User: What surface does this nanobody cover on its target, an ApaG domain-containing protein?

Target: MVTKVTKGIKISVETKFEGSIYREHQLFQAFSYTITIENLSKDTIQLLNRFWEIRDALKLPEYVEGEGVIGKKPVIPPQQKHSYSSGCLLSSPIGSMNGYYEMLNFSTGKTFKVSIPNFKLSAPFILN

Starting nanobody: QVQLQESGGGSVQPGGSLTLSCAASGYTSGLIHMGWFRQAPGKENEGVAAILLVSGSPTYADSVKGRFTISRDNAKDTVYLRMNSLKPEDTAIYYCASTRGPVFSKKTIDYWGQGTQVTVSS

The two are predicted to dock like this:
């Protein structure tokens, strides 16, 4: 699990290797990750957008942007938290993800960025 | 190329139940999320539920949480939406959707179904 605090917003990431997928003559390494966003600030915030860089050891970096799962834009009051899960398929057994969230501060009416700490995706069979 | 085929739509009375199915066919091995959007008359398209295919983790819109359940059968490349305690405001065309990326939102959807009508009326 990796953790980073940006402007009073704590981001924690837990990863899980879900296994190898052999389909249609392709091998994928499947991962899930759970992100917890905890608001340690005094202001209510809203998650607006997510920006990802995905690094696969066998590929050039990929960049993804979007509004989360089903377009949700959770509102997180002070001292509250929000968790969600998503997944990543890699063509190699090792890679990483990083990025940032675009958040709205309800007190100031302004948006700001919250860093997502870089987290490693590695299949357990390569660690020996 | 992926094709999504919805089934299970229809008419029910308030409080009734329906189960929608969406079968994916074609090159399905890279799909990350599958789920449902809906569009009610005169309203914008909205996300309803999605499932992370690799783990089975579901996500629900607040308006359906506790009433709808999404599930998957990866052996059949099929997801299901069990809709209980249906209300008139659930009346909409329900679209199956899928993406190869980690974000399941209207802008990031790679494949859309044709839609199936759900009508809840007294």
């Amino acid at each position: 699990m990796v953790t980073k605090v940006t402007k009073g917003i704590k981001i924690s990431v837990e990863t899980k290797f879900e296994g190898s997928i052999y389909r249609e003559h392709q091998l994928f390494q499947a991962f899930s990750y759970t992100i917890t966003i905890e608001n340690l600030s005094k202001d209510t915030i809203q998650l607006l957008n997510r920006f990802w860089e995905i690094r696969d050891a066998l590929k050039l970096p990929e960049y993804v942007e979007g509004e989360g799962v089903i377009g949700k834009k959770p509102v997180i009051p002070p001292q509250q938290k929000h968790s969600y899960s998503s997944g990543c398929l890699l063509s190699s057994p090792i890679g990483s993800m990083n990025g940032y969230y675009e958040m709205l501060n309800f007190s100031t009416g302004k948006t700001f960025k919250v860093s997502i700490p870089n987290f490693k995706l590695s299949a357990p069979f390569i660690l020996n | 190329q992926v094709q999504l085929q919805e089934s299970g739509g229809g008419s029910v009375q308030p409080g009734g139940s329906l189960t929608l199915s969406c079968a994916a066919s074609g090159y399905t091995s890279g799909l990350i999320h599958m789920g449902w959007f809906r569009q009610a008359p005169g309203k914008e398209n909205e996300g309803v539920a999605a499932i992370l295919l690799v783990s089975g983790s579901p996500t629900y819109a607040d308006s359906v949480k506790g009433r709808f359940t999404i599930s998957r059968d990866n052996a059949k490349d099929t997801v299901y939406l069990r809709m209980n305690s249906l209300k008139p405001e659930d009346t909409a065309i329900y679209y199956c959707a899928s993406t190869r990326g980690p974000v399941f939102s209207k802008k990031t959807i790679d494949y859309w179904g044709q839609g199936t009508q759900v009508t809840v009326s007294s």

Advisor: It covers several strands and adjoining loops, including the target's charged Arg23 and Glu24, a stretch from Ser86 to Leu89, and a loop carrying Val69 and Ile70. All structures and binding changes here come from computer prediction, with nothing measured at the bench. Residues are numbered sequentially along each chain, without an antibody numbering scheme.

User: What does S29D do in CDR1?

Advisor: The modelled interaction gets much weaker. The binder's Ser29 rests against the target's Arg23 and hydrogen-bonds to Glu24 through both backbone and side chain. Aspartate might repel that glutamate, but the mutant cannot be placed reliably, so this is an inference. The starting design remains the template, the best design so far, on which each swap is made.

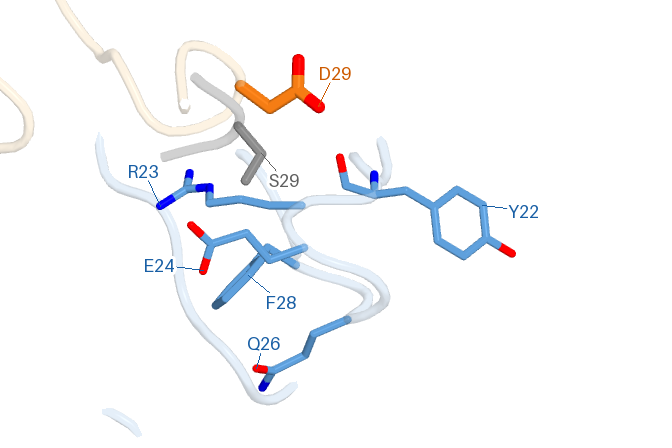
S29D near the target's Arg23, Glu24 and Gln26, with the old side chain gray, the new one orange and target residues blue. The close-ups each come from a single predicted structure, whose polar contacts are dashed; the description keeps to bonds found in a majority of the models.

User: And S29Y?

Advisor: It ranks far worse than the template. Tyrosine lies against the target's Arg23, Glu24 and Phe28, but serine's hydrogen bonds disappear, as does the backbone bond from the binder's Thr28 to Glu24. The ring probably crowds a closely fitted polar site.

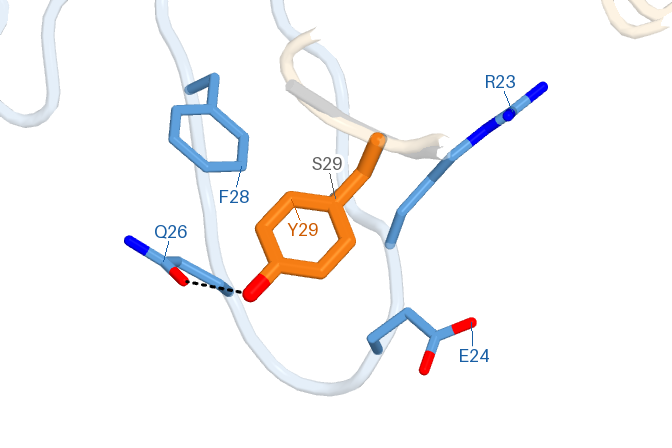
S29Y beside the target's Arg23, Glu24 and Phe28.

User: What about P102A+F104Y in CDR3?

Advisor: The pair is predicted to destabilize the complex severely. In the template, Pro102 touches the target's Ile54 and Val64, while Phe104 sits against Val69 and Ile70 and pairs its backbone with that loop. Alanine offers less nonpolar surface and tyrosine adds a hydroxyl, but no dependable pose emerges and neither swap can be blamed alone.

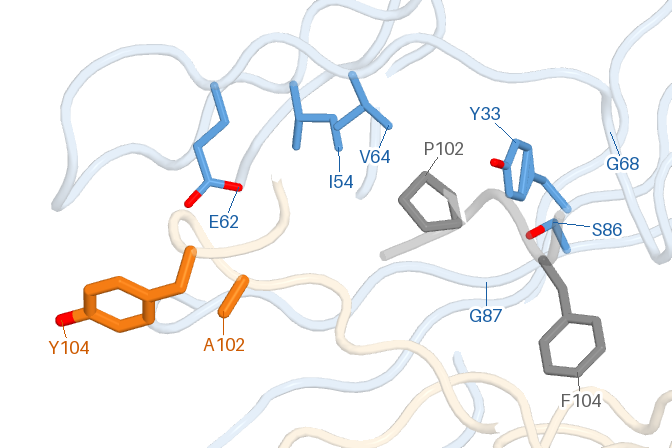
P102A+F104Y laid onto the earlier design's pose, near the target's Ile54, Val64, Gly68 and Ser86.

User: How does G101N fare?

Advisor: It scores above the template and replaces it. Gly101 in CDR3 has no consistent target contact, whereas asparagine reaches the target's Val64. That added packing may help, as might a less flexible loop.

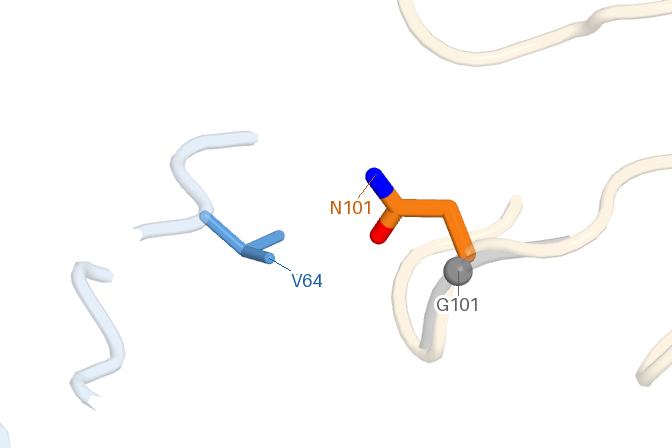
G101N beside the target's Val64.

User: What happens with S29A?

Advisor: This mutant ranks worse. Alanine keeps the backbone hydrogen bond to the target's Glu24, but lacks the hydroxyl that bonds to Glu24 and Gln26 in the current template. Taken with aspartate and tyrosine, this suggests the site prefers a small, uncharged side chain that can hydrogen-bond.

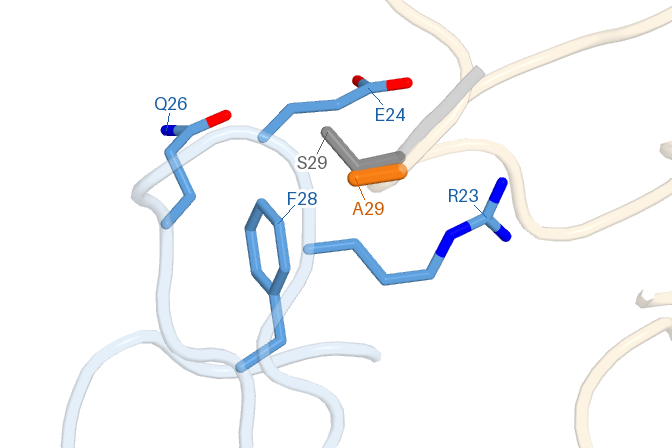
S29A near the target's Arg23, Glu24 and Gln26.

User: And S105M in CDR3?

Advisor: It is predicted to be very harmful. Serine touches the target's Glu67, and methionine extends to Ile70 and Gly71 as well. However, the binder's Asn101 leaves the target's Val64, Pro102 leaves Ile54, and Lys107 loses a salt bridge to Glu65. Accommodating the long side chain seems to shift the rest of CDR3.

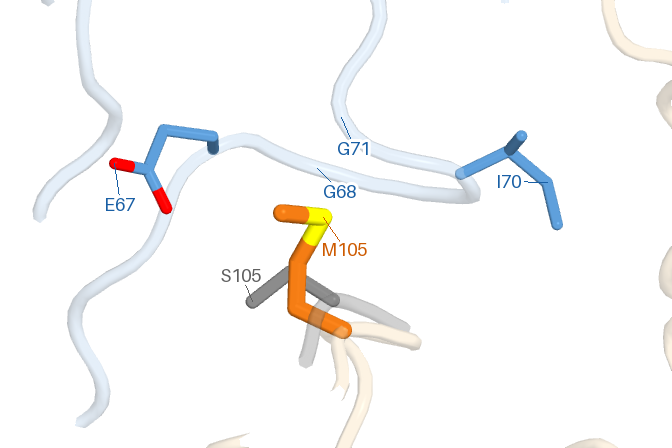
S105M beside the target's Glu67, Ile70 and Gly71.

User: What does T59Y do in CDR2?

Advisor: It scores far below the template. Threonine contacts the target's Val69 and Ile70, while tyrosine keeps only Ile70. The binder's Tyr60 also loses its backbone hydrogen bond to the target's Lys72, and the Lys107 salt bridge goes. An aromatic ring may be too bulky beside this loop.

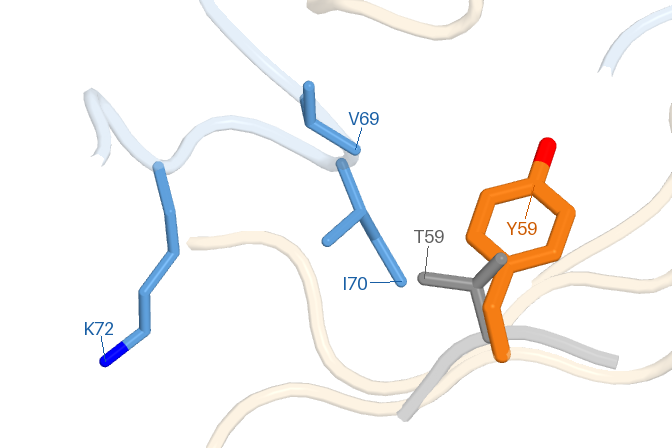
T59Y near the target's Val69, Ile70 and Lys72.

User: How about T28K in CDR1?

Advisor: It is predicted to be harmless, with no real gain, so the template stays. Threonine hydrogen-bonds to the target's Arg23. Lysine instead forms a salt bridge with Glu24 while bringing its positive charge close to Arg23, so the gains and costs plausibly cancel.

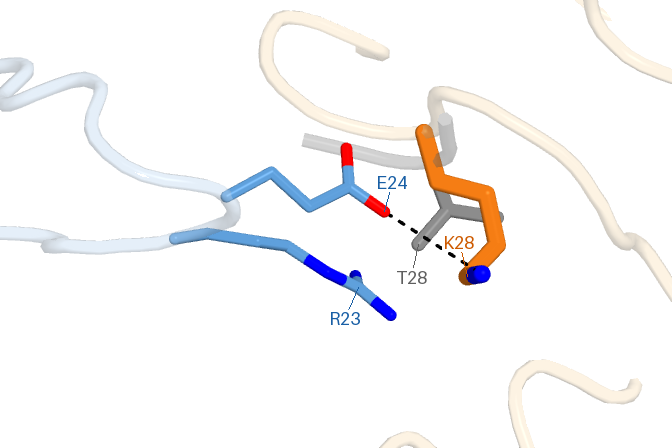
T28K beside the target's Arg23 and Glu24.

User: And P102T+S105I?

Advisor: The mutant ranks about level with the template and is not carried forward. Thr102 trades proline's contact with the target's Ile54 for hydrogen bonds to Tyr33, Ser86 and the Gly87 backbone. Ile105 touches the target's Gly66 as well as Glu67. Either swap could mask the other's effect. The binder's Lys107 salt bridge vanishes here too, so its loss alone is unlikely to explain the earlier setbacks.

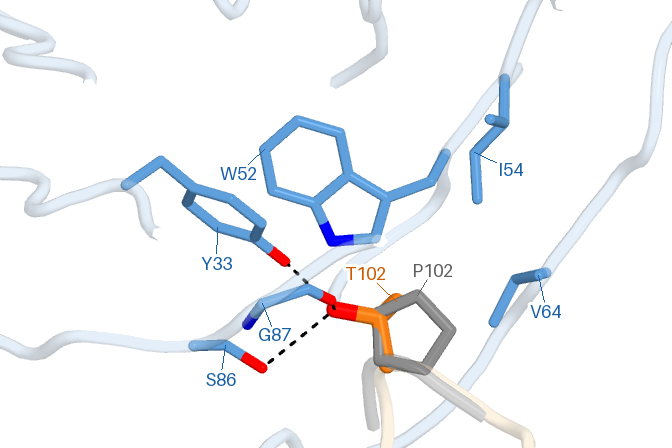
P102T among the target's Tyr33, Ile54, Ser86 and Gly87.

User: What comes of V54F in CDR2?

Advisor: The modelled interaction gets stronger, and this mutant becomes the template. Valine reaches only the target's Glu18 and Ala30. Phenylalanine keeps those and spreads across Ile21, Phe31, Gly87, Cys88 and Leu89. Its flat ring appears to cover a largely nonpolar patch that valine is too short to fill.

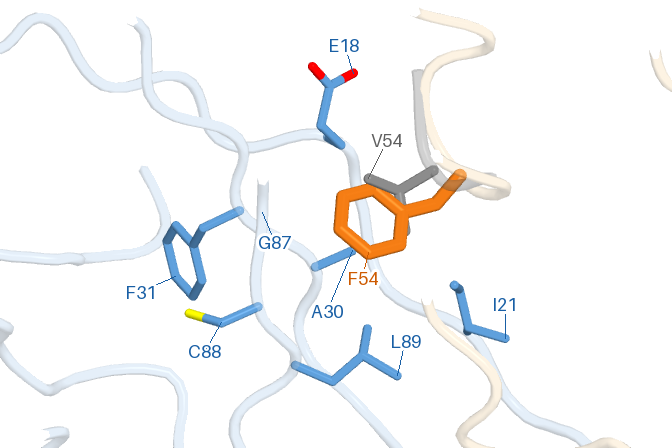
V54F among the target's Ile21, Ala30, Phe31 and Leu89.

User: And V103I in CDR3?

Advisor: Predicted binding is essentially unchanged, so valine stays. Isoleucine adds the target's Trp52 and Glu65 to existing contacts with Arg50, Val64 and Gly66. Meanwhile, the binder's Thr59 loses its contact with Val69, and Tyr60 its bond to Lys72. More local packing need not improve the whole interface.

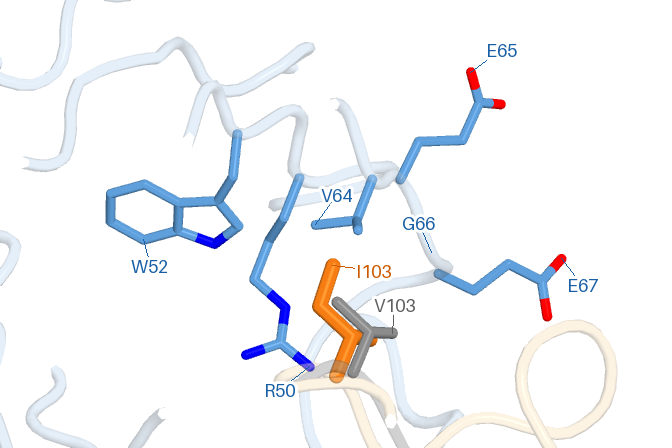
V103I near the target's Arg50, Trp52, Val64 and Glu65.

User: What about S29A+F54I?

Advisor: Together they score below the template. Ala29 gives up side-chain hydrogen bonds to the target's Glu24 and Gln26. Ile54 in the binder picks up the target's Ser32 but no longer reaches Ile21 or Gly87 through Leu89. S29A already ranks worse alone, so isoleucine's share is uncertain.

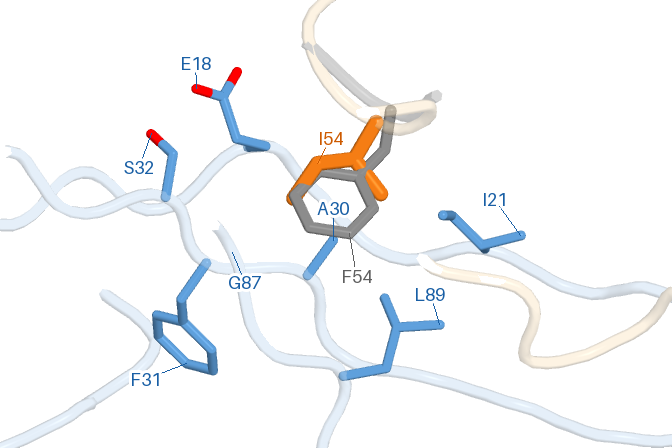
F54I among the target's Glu18, Ala30, Phe31 and Ser32.

User: How does S55Y fare in CDR2?

Advisor: It is predicted to destabilize the complex greatly. Tyrosine touches the target's Glu18, as serine does, and finds no new partner. Nearby, the binder's Leu52 loses contact with the target's Gly87, and Phe54 with Cys88. The extra bulk may disturb CDR2, though these modest changes hardly explain so large a drop.

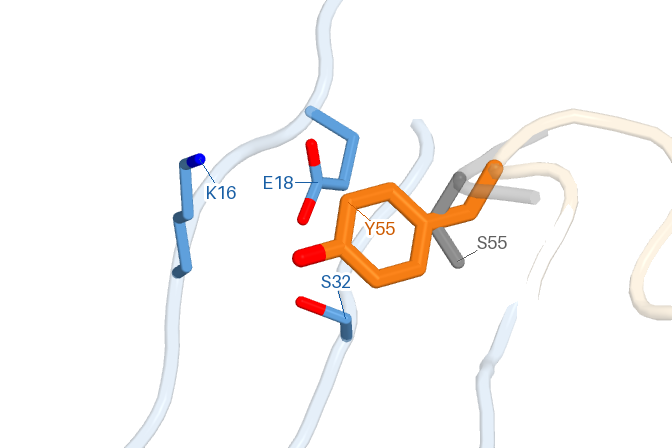
S55Y near the target's Lys16, Glu18 and Ser32.

User: And S57T+P102I?

Advisor: The pair is predicted to be helpful, and both swaps enter the template. Position 57 in CDR2 only grazes the target's Ser85 with either side chain. Ile102 keeps proline's contacts with the target's Ile54 and Cys88 and its backbone bond to Ser86, while adding Trp52 and Val64. The binder's Phe104 also regains a backbone bond to Gly68. Fuller packing of a hydrophobic patch is a plausible cause, but neither swap is assessed alone.

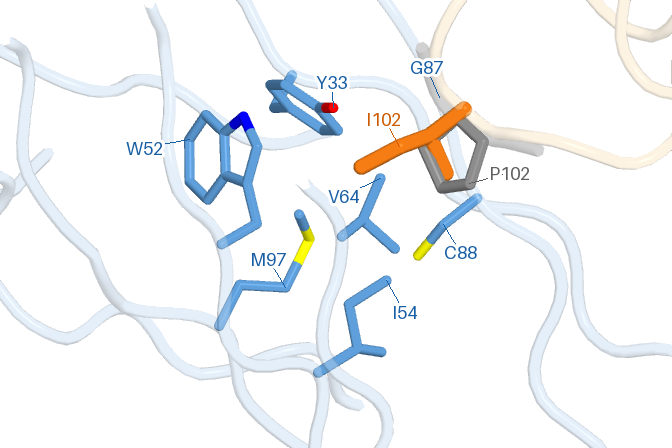
P102I among the target's Trp52, Ile54, Val64 and Cys88.

User: What does F104Q do?

Advisor: It ranks far worse. Phenylalanine lies against the target's Val69 and Ile70, with backbone bonds to Gly68 and Ile70. Polar glutamine presumably cannot replace that greasy contact, although the mutant's placement is too uncertain to read its contacts.

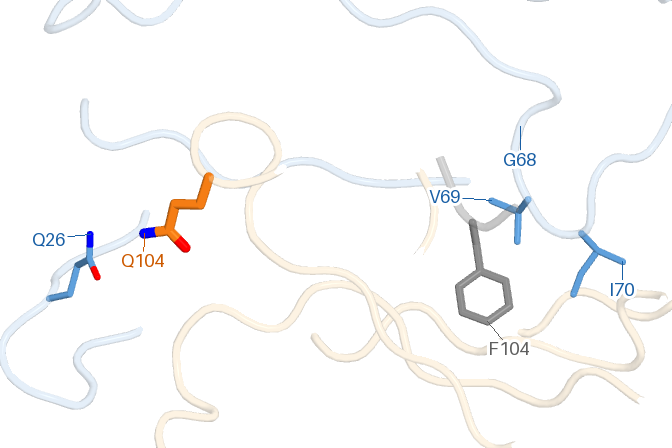
F104Q laid onto the earlier design's pose, near the target's Gly68, Val69 and Ile70.

User: And F54W?

Advisor: The modelled interaction gets weaker, so phenylalanine stays. Tryptophan touches the same target residues and even adds a hydrogen bond to the backbone of Phe31. The contacts do not explain the decline, though the larger ring may fit less comfortably.

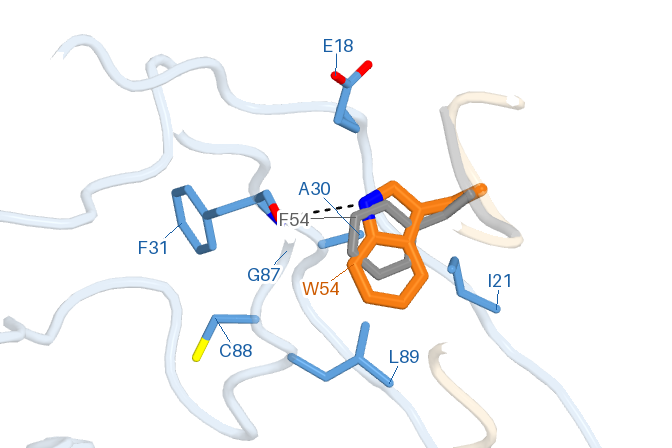
F54W among the target's Ile21, Ala30, Phe31 and Leu89.

User: Which design comes out best overall?

Advisor: The one carrying V54F+S57T+G101N+P102I, which ranks far better than the start and has a confidently predicted interface. Its Asn101 no longer has a steady target contact, so that residue's role remains unclear.

Final nanobody: QVQLQESGGGSVQPGGSLTLSCAASGYTSGLIHMGWFRQAPGKENEGVAAILLFSGTPTYADSVKGRFTISRDNAKDTVYLRMNSLKPEDTAIYYCASTRNIVFSKKTIDYWGQGTQVTVSS

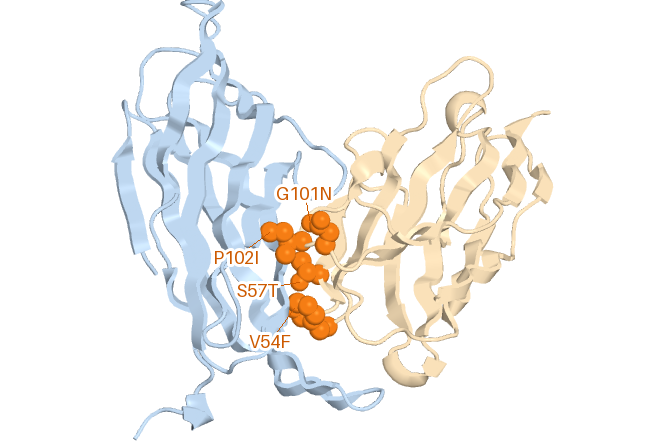
The whole final complex, with the target pale blue, the binder pale orange and side chains that differ from the start as orange spheres.

User: What does this target want from a binder?

Advisor: The predictions favor well-sized hydrophobic side chains flanked by polar contacts. At binder position 54, phenylalanine suits the patch around the target's Ala30 and Leu89 better than valine or tryptophan. In CDR3, they favor Phe104 against the target's Val69 and Ile70, with its backbone pairing intact, and Ile102 against Trp52, Ile54 and Val64, at least when accompanied by the binder's Thr57.

On the polar side, they favor a small hydrogen-bonding serine at binder position 29, beside the target's Arg23 and Glu24. The best design also retains salt bridges from its framework Asp62 and Asp77 to the target's Lys72 and Arg23, respectively, though no swap probes them.

They argue against aspartate or alanine at binder position 29, tyrosine at 29, 55 or 59, glutamine at 104 and methionine at 105. Added bulk looks most useful where it covers nonpolar target surface without dislodging neighboring contacts.